# Fitting an antibody to a bacterial TusA-related sulfurtransferase

The surface this antibody covers is mostly helical, with a loop carrying serine, cysteine and proline alongside. It mixes the rings of histidine and tyrosine with a methionine, charged lysines and a polar stretch of serines and glutamate. It belongs to a bacterial TusA-related sulfurtransferase.

Target sequence: MAVKFEQTGDGAYSLDVRGYSCPHPQMYTKKALEKMAAGDVLTLQFDNPSSGESILAMCESSGNELIDRADGSDGSTWKIQKA

Starting antibody Fv: VH: EVQLVESGGGLIQPGGSLRLSCAASGLTVSENSFSWVRQAPGKGLEWVSVIFDEDIISYADSVKGRFTISRDNSKNTLYLQMNSLRAEDTAVYYCARLGSPLESWGQGTLVTVSS VL: DIQMTQSPSSLSASVGDRVTITCQASQDVYKALNWYQQKPGKAPKLLIYDATNLHTGVPSRFSGSGSGTDFTFTISSLQPEDIATYYCQQAQNLPLTFGQGTRLEIK

Here is the predicted structure of the unmutated complex.
């Protein structure tokens, strides 16, 4: 399985971790944010509901901010701003 | 059929080093996540380390800075380099494939750290 | 870190008995809770993943239930080969953590 972390524009990145269960989405998201500069925005796609809570807790502990959230029946798309 | 076979355990003095190997068959090591889990004699299970890929690695606090997880894709083998060994590192060490659960476990290799 | 507490630490039961083991997490792990069987001298073996799903090849007498912080593992009719230590394990967050184990004996 290949995780897709890509730069999509100036200060913009995407990470698609759909199909992964805990703790994979949390760990890939943490690593992606570590590679980004302060103020950059990550668009994150995941489809495991319990991963959202671990990602949110990680953002709170690291100071990264959830700035947008779209949750649907077939997955979630969140935007996280690097602190 | 997935098989994981650990090797490299033995008796070592405190402060010594060992490298454990986990040879995999039936899966590609570079495409999977793996964990080392240890069990001291007569005790429960303790997570040691995980590798998701070369850039995403985590360690238990008790081994951080002393142990290094790695893999060699050409040999389809996972490693645990253990340095500065202590008596409390005495355990059977298992490698296991991490999905969400620890799905496939090797038989384990015994590491004894004793004077 | 998420702490996992199993109850009881050990139990004895007769062949045919219904056996129940509980596991409590110190914080919400949703459904990310697994159960393992370890027979003496052997590696742990996955029985149940994501709280309720039987792993391939596991007999139907084994089951799991629960979500959040409280989980239950059940053997509906104990068999002689079920002598083992059973562990719960959460996969919600790193570090991965296990319960202390429940040693099951046959009377």
């Amino acid at each position: 399985m290949a995780v897709k972390f890509e730069q999509t524009g100036d200060g913009a990145y995407s990470l698609d971790v759909r199909g992964y269960s805990c703790p994979h989405p949390q760990m890939y998201t943490k690593k992606a944010l570590e590679k980004m500069a302060a103020g950059d925005v990550l668009t994150l796609q995941f489809d495991n509901p319990s991963s959202g809570e671990s990602i949110l807790a990680m953002c709170e502990s690291s100071g990264n901010e959830l700035i947008d959230r779209a949750d649907g029946s077939d997955g979630s798309t969140w935007k996280i701003q690097k602190a | 059929e997935v098989q994981l076979v650990e090797s490299g355990g033995g008796l070592i003095q405190p402060g010594g080093s060992l490298r454990l190997s986990c040879a995999a068959s039936g899966l590609t090591v570079s495409e999977n996540s793996f964990s080392w889990v240890r069990q001291a004699p007569g005790k429960g299970l303790e997570w040691v380390s995980v590798i998701f890929d070369e850039d995403i690695i985590s360690y238990a606090d008790s081994v951080k800075g002393r142990f290094t997880i790695s893999r060699d894709n050409s040999k389809n083998t996972l490693y645990l380099q253990m340095n500065s060994l202590r008596a409390e590192d005495t355990a059977v060490y298992y490698c296991a494939r991490l999905g969400s659960p620890l799905e496939s476990w090797g038989q384990g290799t015994l590491v004894t750290v004793s004077s | 870190d998420i702490q996992m507490t199993q109850s009881p630490s050990s139990l004895s039961a007769s062949v045919g008995d219904r056996v129940t083991i509980t596991c409590q997490a110190s914080q919400d792990v949703y459904k990310a809770l697994n159960w393992y069987q370890q027979k003496p001298g052997k590696a742990p073996k996955l029985l149940i993943y994501d709280a309720t799903n039987l792993h391939t090849g596991v007999p139907s007498r084994f089951s799991g239930s629960g979500s959040g912080t409280d989980f239950t593992f059940t053997i509906s009719s104990l068999q002689p080969e079920d002598i083992a230590t059973y562990y719960c394990q959460q996969a919600q967050n790193l570090p991965l953590t296990f319960g202390q184990g429940t040693r099951l004996e046959i009377k």

Every structure and binding effect described here is a computational prediction, not a measurement. Binder residues carry the prefix HC (heavy chain) or LC (light chain), and unprefixed residues belong to the target. Numbering is sequential along each chain, not an antibody scheme. Each trial edits the running best and is compared with it.

## Trial 1: LC A91->F

Problem: What does LC A91->F do to predicted affinity for the target?

Solution: Lowers it. The alanine only grazes target C22 and P23. Phenylalanine rests against C22, but HC S100 loses its hydrogen bond to that cysteine's backbone. The ring may disturb its surroundings more than the added contact is worth. The starting design remains the running best.

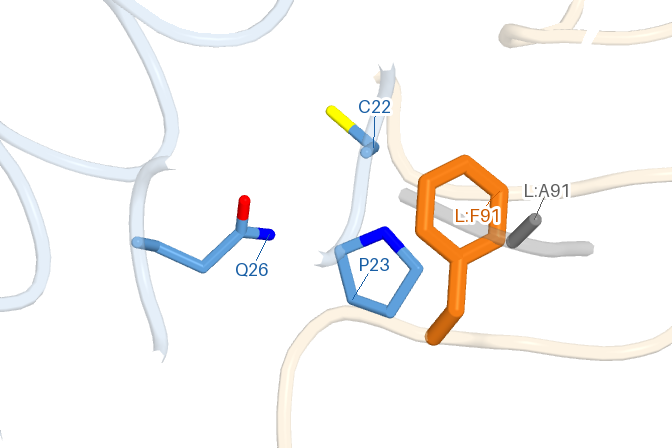
LC A91->F, with the old side chain in gray, the new one in orange and target C22, P23 and Q26 in blue. Throughout, dashed lines are the polar contacts of just the one model drawn; the text follows the consensus of the predictions, so the two can differ.

## Trial 2: LC Q92->F

Problem: What happens to affinity when LC Q92->F is introduced?

Solution: Predicted affinity rises. Glutamine lies against target S50, hydrogen bonding to its side chain and backbone. Phenylalanine gives that up and settles over E53 and S54. Elsewhere, HC L98 gains a backbone hydrogen bond to H24, and LC A32 meets C22. Even polar residues offer carbon surfaces, and covering them with a ring may repay the lost bonds. The swap is carried forward.

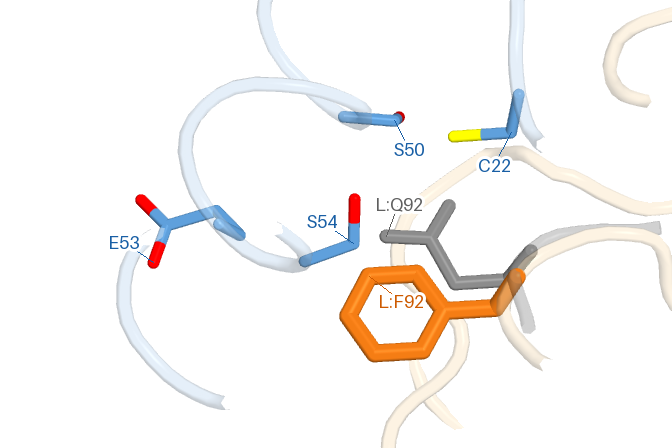
LC Q92->F beside target C22, S50, E53 and S54.

## Trial 3: LC Y30->R and LC L96->W

Problem: Are LC Y30->R and LC L96->W together a favorable change for binding?

Solution: No, they are predicted to be strongly unfavorable. Beforehand, the tyrosine leans on target S50 and E53, and the leucine just brushes P23. The variant cannot be placed reliably on the target, so no new contacts explain the loss, and this trial cannot divide the blame. Neither swap is kept.

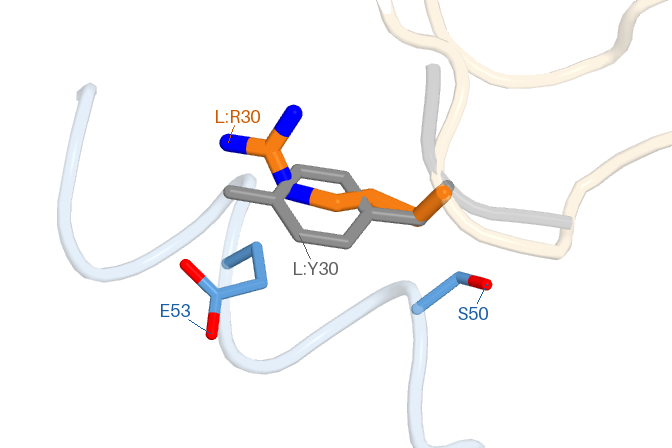
LC Y30->R with target S50 and E53.

## Trial 4: LC F92->G

Problem: What does LC F92->G do to modelled affinity?

Solution: Lowers it. Removing the ring ends its packing against target E53 and S54. Glycine makes a backbone hydrogen bond to S54, and HC D53 gains a salt bridge with K31, but HC L98 loses its backbone bond to H24. The new polar contacts apparently cannot replace what is lost, and glycine may also loosen the loop. Phenylalanine stays.

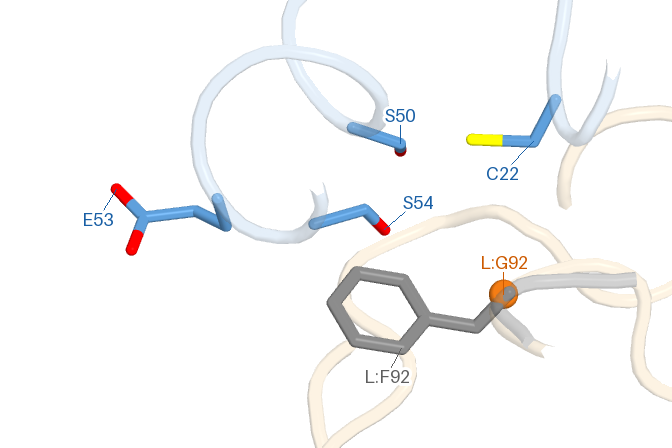
LC F92->G near target C22, S50, E53 and S54.

## Trial 5: HC G99->K

Problem: What happens to affinity with HC G99->K, in the third heavy-chain binding loop?

Solution: Computed affinity holds steady. Glycine makes only slight contact with target H24, while lysine hydrogen bonds to it through the backbone. The long, charged side chain finds no lasting partner on the target, which may be why it adds so little. The running best keeps glycine.

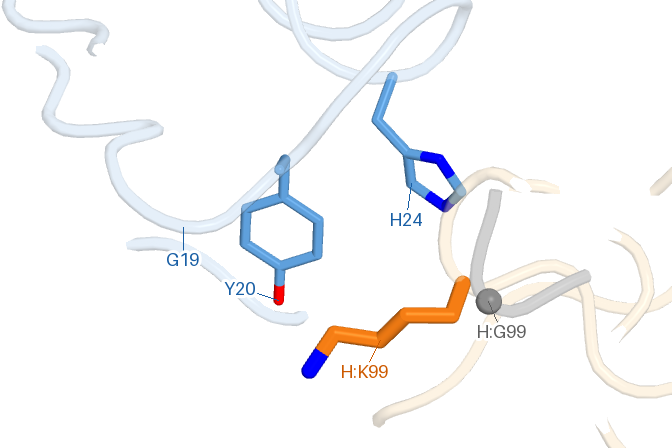
HC G99->K alongside target G19, Y20 and H24.

## Trial 6: LC Y30->R

Problem: Is LC Y30->R favorable on its own?

Solution: No, the prediction is unfavorable. Like tyrosine, arginine lies against target S50 and E53. It adds a salt bridge with E53, and HC S100 gains a hydrogen bond to S21, so the contacts do not explain the loss. Perhaps immobilizing arginine and stripping away its water costs too much. The swap is dropped.

This loss is smaller than in trial 3, suggesting that LC L96->W added harm there, alone or in combination.

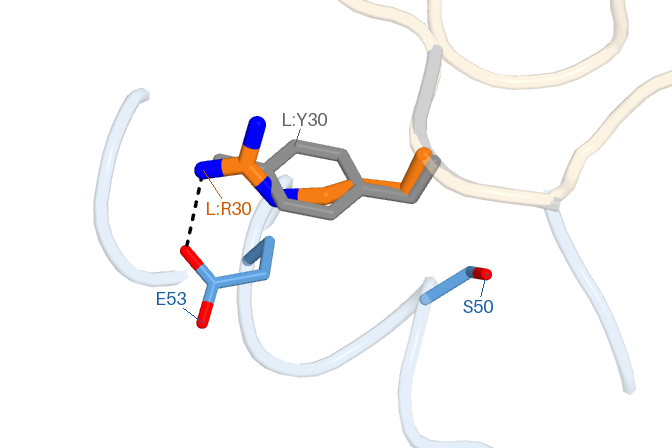
LC Y30->R next to target S50 and E53.

## Trial 7: HC D55->N

Problem: What does HC D55->N do to predicted affinity?

Solution: Lowers it. This aspartate, in the second heavy-chain loop, sits against target K31. Asparagine is similar in size but uncharged, and it holds no consistent contact with the target. With K31 and K35 on this helix, a negative charge plausibly helps hold the loop in place. Aspartate is retained.

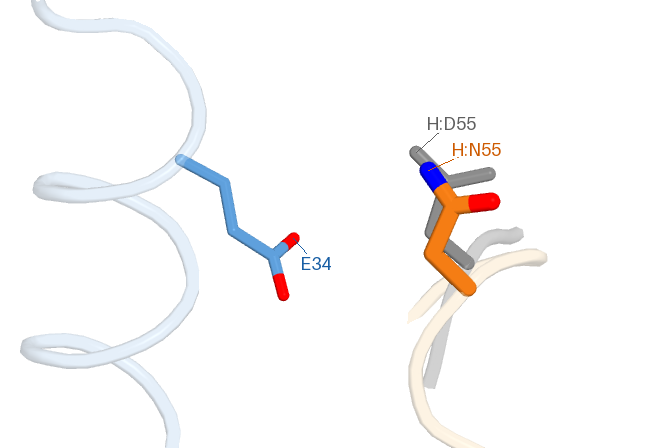
HC D55->N with target E34, the old binder overlaid on the new pose.

## Trial 8: HC I56->F

Problem: What happens to affinity when HC I56->F is introduced?

Solution: Modelled affinity falls. Isoleucine nestles among target M27, Y28 and K31. Phenylalanine still reaches M27 and K31 but loses Y28. Both side chains are hydrophobic, so shape is the likely difference: a compact branch seems to fit this helix face better than a flat ring. Isoleucine stays.

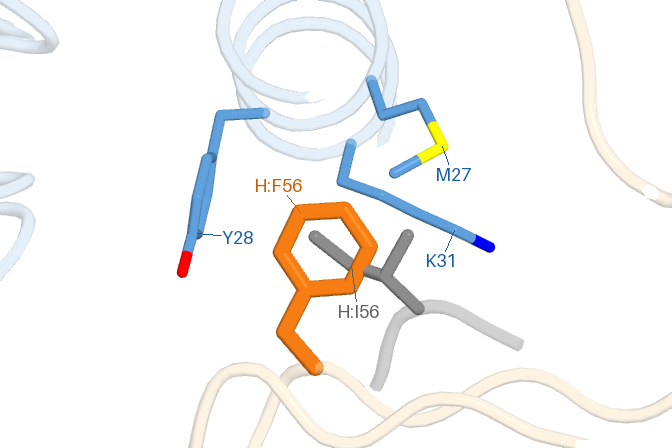
HC I56->F among target M27, Y28 and K31.

## Trial 9: HC D55->E and HC S100->G

Problem: Is pairing HC D55->E with HC S100->G favorable for binding?

Solution: Yes, it is predicted to be favorable. Glutamate preserves aspartate's charge and its contact with target K31, and the longer side chain also forms a salt bridge with K35. At HC position 100, serine touches S21 and hydrogen bonds to the C22 backbone, whereas glycine bonds through its own backbone to H24.

Longer reach, a more pliable loop or both could be responsible, since neither swap is tested alone. Both enter the running best.

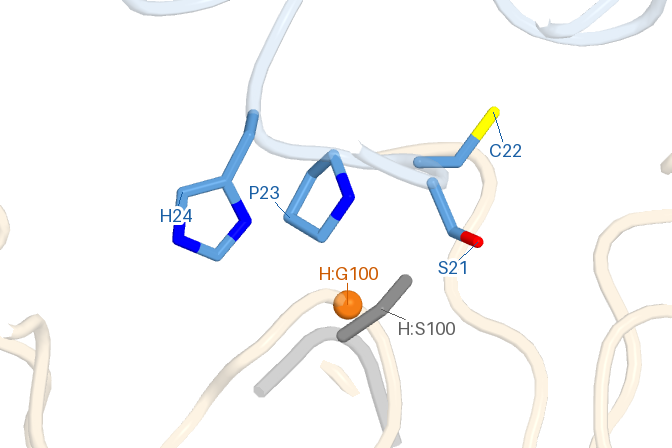
HC S100->G beside target S21, C22, P23 and H24.

## Trial 10: LC Y30->R

Problem: What does LC Y30->R do to computed affinity in the updated running best?

Solution: Lowers it again. Arginine preserves tyrosine's contacts with target S50 and E53 and forms the E53 salt bridge, while LC F92 gains a backbone hydrogen bond to Q26. The contacts still leave the loss unexplained, though exposed salt bridges often contribute little because water competes for both charges. Tyrosine stays.

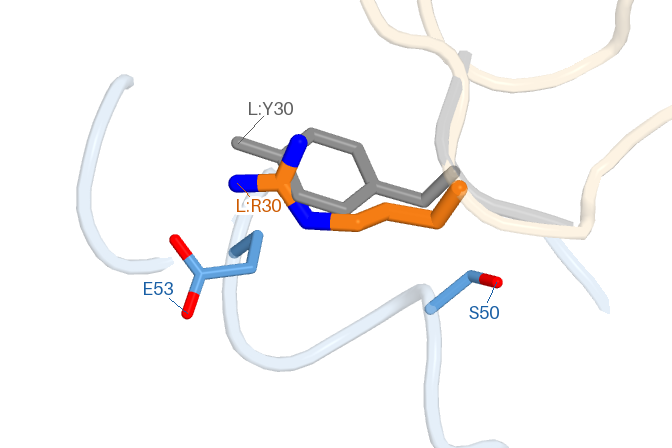
LC Y30->R shown with target S50 and E53.

## Trial 11: LC F92->L

Problem: What happens to affinity with LC F92->L?

Solution: Predicted affinity stays about level. The ring's contacts with target E53 and S54 give way to a backbone hydrogen bond with Q26. Meanwhile, LC D50 loses its hydrogen bond to N48, and LC N93 loses its own to Q26. The contacts do not show why this comes out even, but leucine may retain enough hydrophobic bulk to serve. The running best keeps phenylalanine.

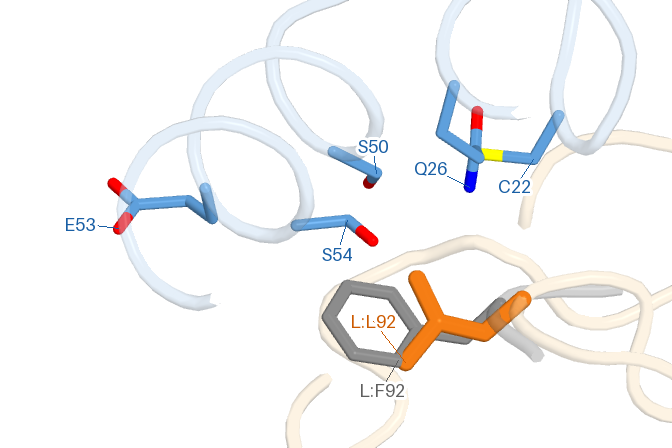
LC F92->L with target C22, Q26, S50, E53 and S54.

## Trial 12: LC F92->Y

Problem: Is LC F92->Y a favorable change for binding?

Solution: No, it is computed to be unfavorable. Tyrosine keeps phenylalanine's contact with target S54 but not E53, and LC Y30 slips off S50. The added hydroxyl needs room and a hydrogen-bonding partner, and accommodating it may shift the ring. The swap is dropped.

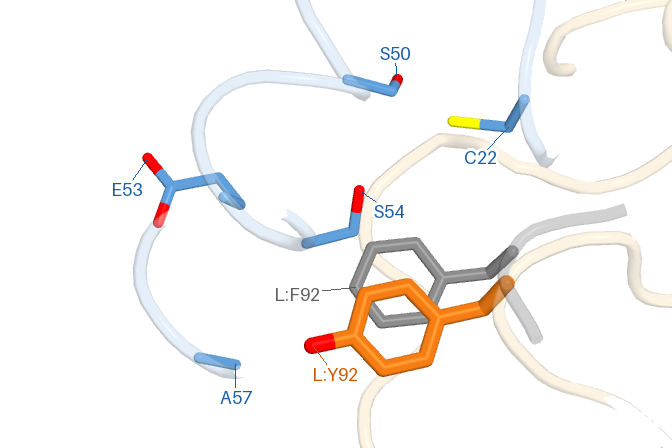
LC F92->Y near target C22, S50, E53, S54 and A57.

## Trial 13: HC D53->E

Problem: What does HC D53->E do to predicted affinity?

Solution: Leaves it essentially unchanged. Aspartate scarcely reaches target Y28. Glutamate lies against that ring, hydrogen bonds to Y20 and Y28, and adds a backbone bond to Y28. HC S33 also gains a hydrogen bond to Y28.

However, HC F52 loses its backbone bond to Y28, and HC E55 loses both its K31 contact and its K35 salt bridge. Gains and losses appear to cancel, and aspartate stays.

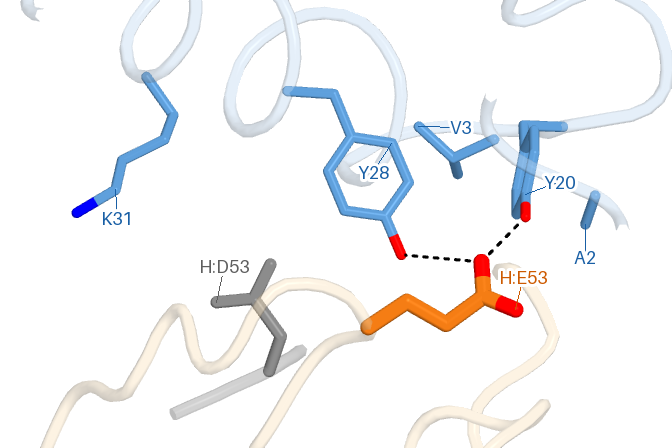
HC D53->E with target A2, V3, Y20, Y28 and K31.

## Trial 14: HC F52->I and LC Y30->R

Problem: What happens to affinity when HC F52->I and LC Y30->R are introduced together?

Solution: Computed affinity falls. Phenylalanine spans target P23, H24, M27 and Y28, with a backbone hydrogen bond to Y28. Isoleucine touches only H24 and Y28. Arginine again keeps tyrosine's contacts and adds the E53 salt bridge. Hydrogen bonds also disappear from the HC L98 backbone to H24, and from LC D50 to S21 and N48.

Reduced coverage could hurt, but the arginine swap is unfavorable alone, so isoleucine's share is uncertain. Neither is kept.

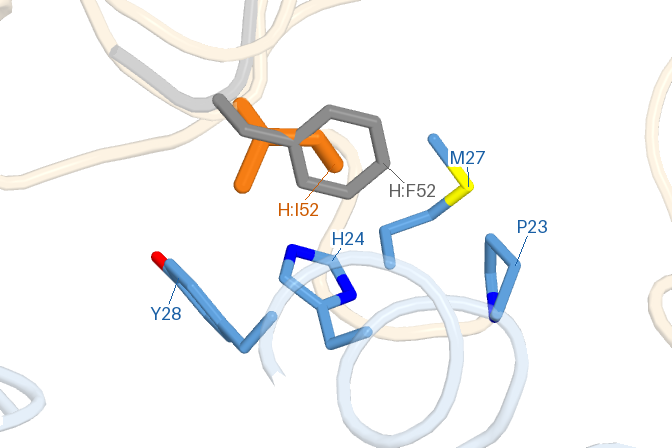
HC F52->I beside target P23, H24, M27 and Y28.

## Trial 15: HC L98->F

Problem: Is HC L98->F favorable for binding the target?

Solution: Yes, the prediction is favorable. Leucine rests against target H24 and hydrogen bonds to it through the backbone. Phenylalanine preserves both interactions and extends onto P23, although LC A91 loses contact with C22. Aromatic faces often pair well with proline rings, which may explain the gain. The swap joins the running best.

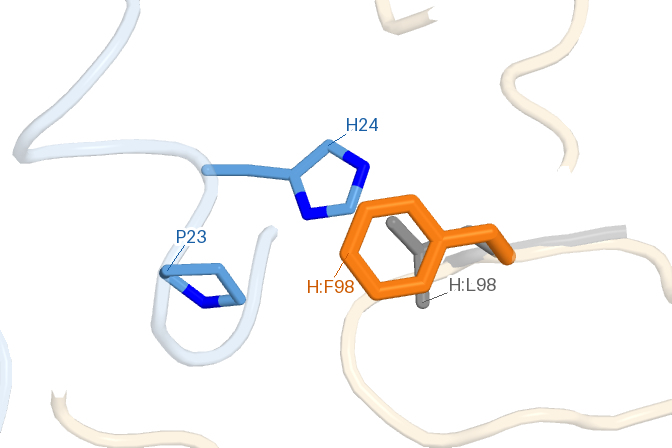
HC L98->F next to target P23 and H24.

## Trial 16: HC R97->S

Problem: What does HC R97->S do to modelled affinity?

Solution: Leaves it about the same. At the base of the third heavy-chain loop, neither arginine nor serine makes lasting contact with the target. That probably explains why such a change in size and charge matters so little. Arginine is retained.

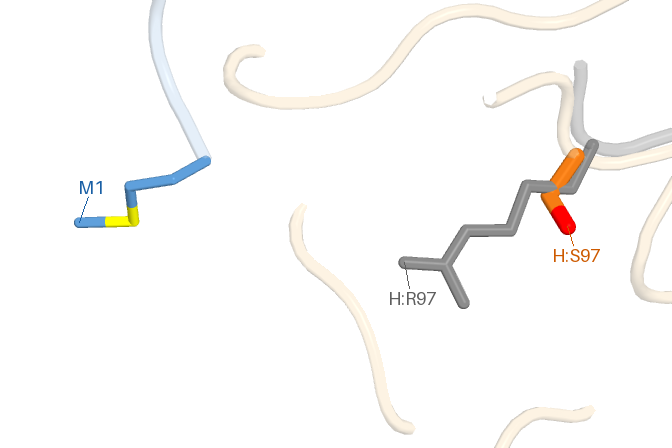
HC R97->S with target M1.

## Trial 17: HC E31->Y and LC L96->Y

Problem: What happens to affinity with both HC E31->Y and LC L96->Y?

Solution: Predicted affinity falls sharply. In the running best, the glutamate skims target M1 and A2, and the leucine lightly touches P23. The variant has no dependable modelled position, leaving its contacts unknown. As in trial 3, a large aromatic at LC position 96 accompanies a severe loss. Crowding is plausible, but neither trial isolates that position. Both swaps are discarded.

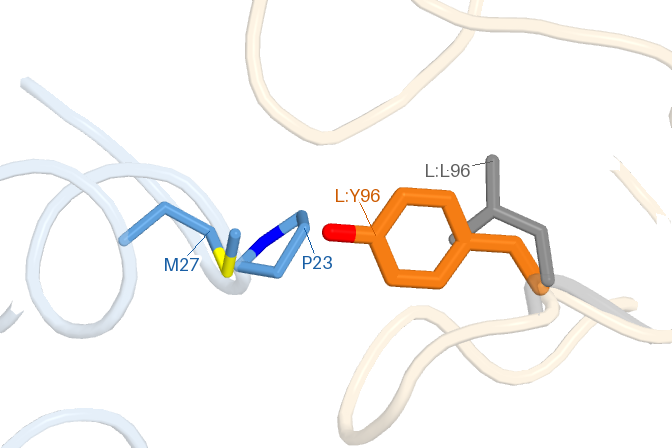
LC L96->Y with target P23 and M27, the variant overlaid on the earlier design's pose.

## Trial 18: HC S33->F

Problem: Is HC S33->F a favorable change for binding?

Solution: No, it is predicted to be strongly unfavorable. This serine, in the first heavy-chain loop, touches target H24 and hydrogen bonds to it. Phenylalanine contacts Y20, H24 and Y28 but cannot make that bond, and HC F52 loses contact with P23. The ring probably crowds a spot suited to a small polar group. Serine stays.

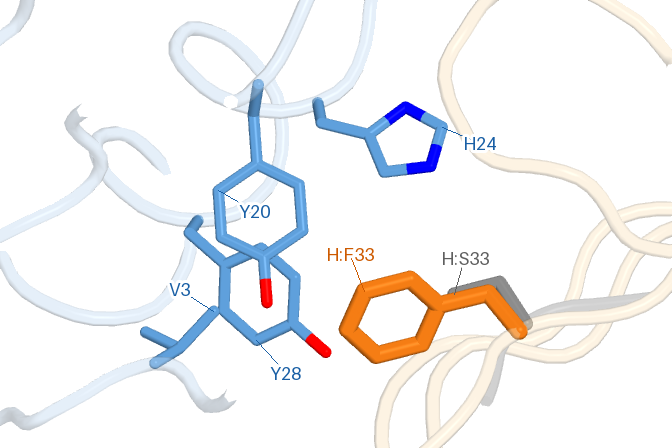
HC S33->F among target V3, Y20, H24 and Y28.

## The resulting design

The overall best carries LC Q92->F, HC D55->E, HC S100->G and HC L98->F. It is predicted to bind far better than the starting design, with moderate confidence in the modelled interface.

Final sequence: VH: EVQLVESGGGLIQPGGSLRLSCAASGLTVSENSFSWVRQAPGKGLEWVSVIFDEEIISYADSVKGRFTISRDNSKNTLYLQMNSLRAEDTAVYYCARFGGPLESWGQGTLVTVSS VL: DIQMTQSPSSLSASVGDRVTITCQASQDVYKALNWYQQKPGKAPKLLIYDATNLHTGVPSRFSGSGSGTDFTFTISSLQPEDIATYYCQQAFNLPLTFGQGTRLEIK

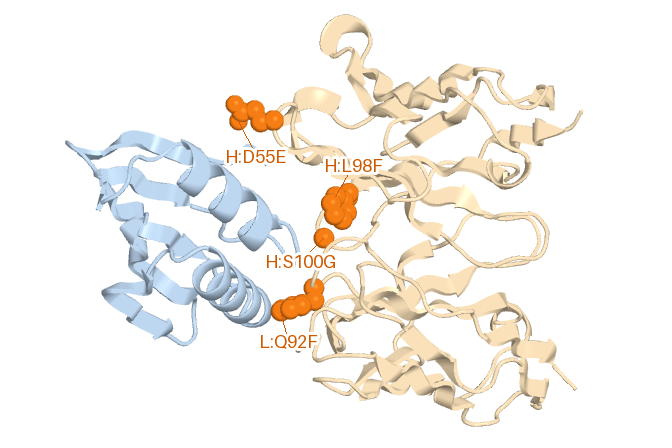
The whole final complex, with the target in pale blue, the binder in pale orange and side chains that differ from the start as orange spheres.

## What this target wants from a binder

Around target P23 and H24, the predictions favor aromatic packing beside small hydrogen-bonding residues. HC F52 and HC F98 supply the rings, while the HC S33 hydroxyl and the backbones of HC F98 and HC G100 bond to H24. Further along the helix, branched HC I56 fits against M27, Y28 and K31, and LC L94 also covers M27. An acid is favored at HC position 55, where glutamate reaches K35, though its benefit is seen only together with HC G100.

Over target S50, E53 and S54, the predictions favor LC Y30 and a sizeable nonpolar residue at LC position 92, with phenylalanine and leucine faring about equally. LC D50 adds hydrogen bonds to S21 and N48, and LC N93 bonds to Q26.

The predictions argue against arginine at LC position 30, glycine or tyrosine at LC position 92, and asparagine at HC position 55. They also disfavor phenylalanine in place of HC S33, HC I56 or LC A91 and, less certainly, large aromatics in place of LC L96. An added salt bridge or a bigger ring does not ensure better predicted binding, so weigh each new contact against what the rest of the interface gives up.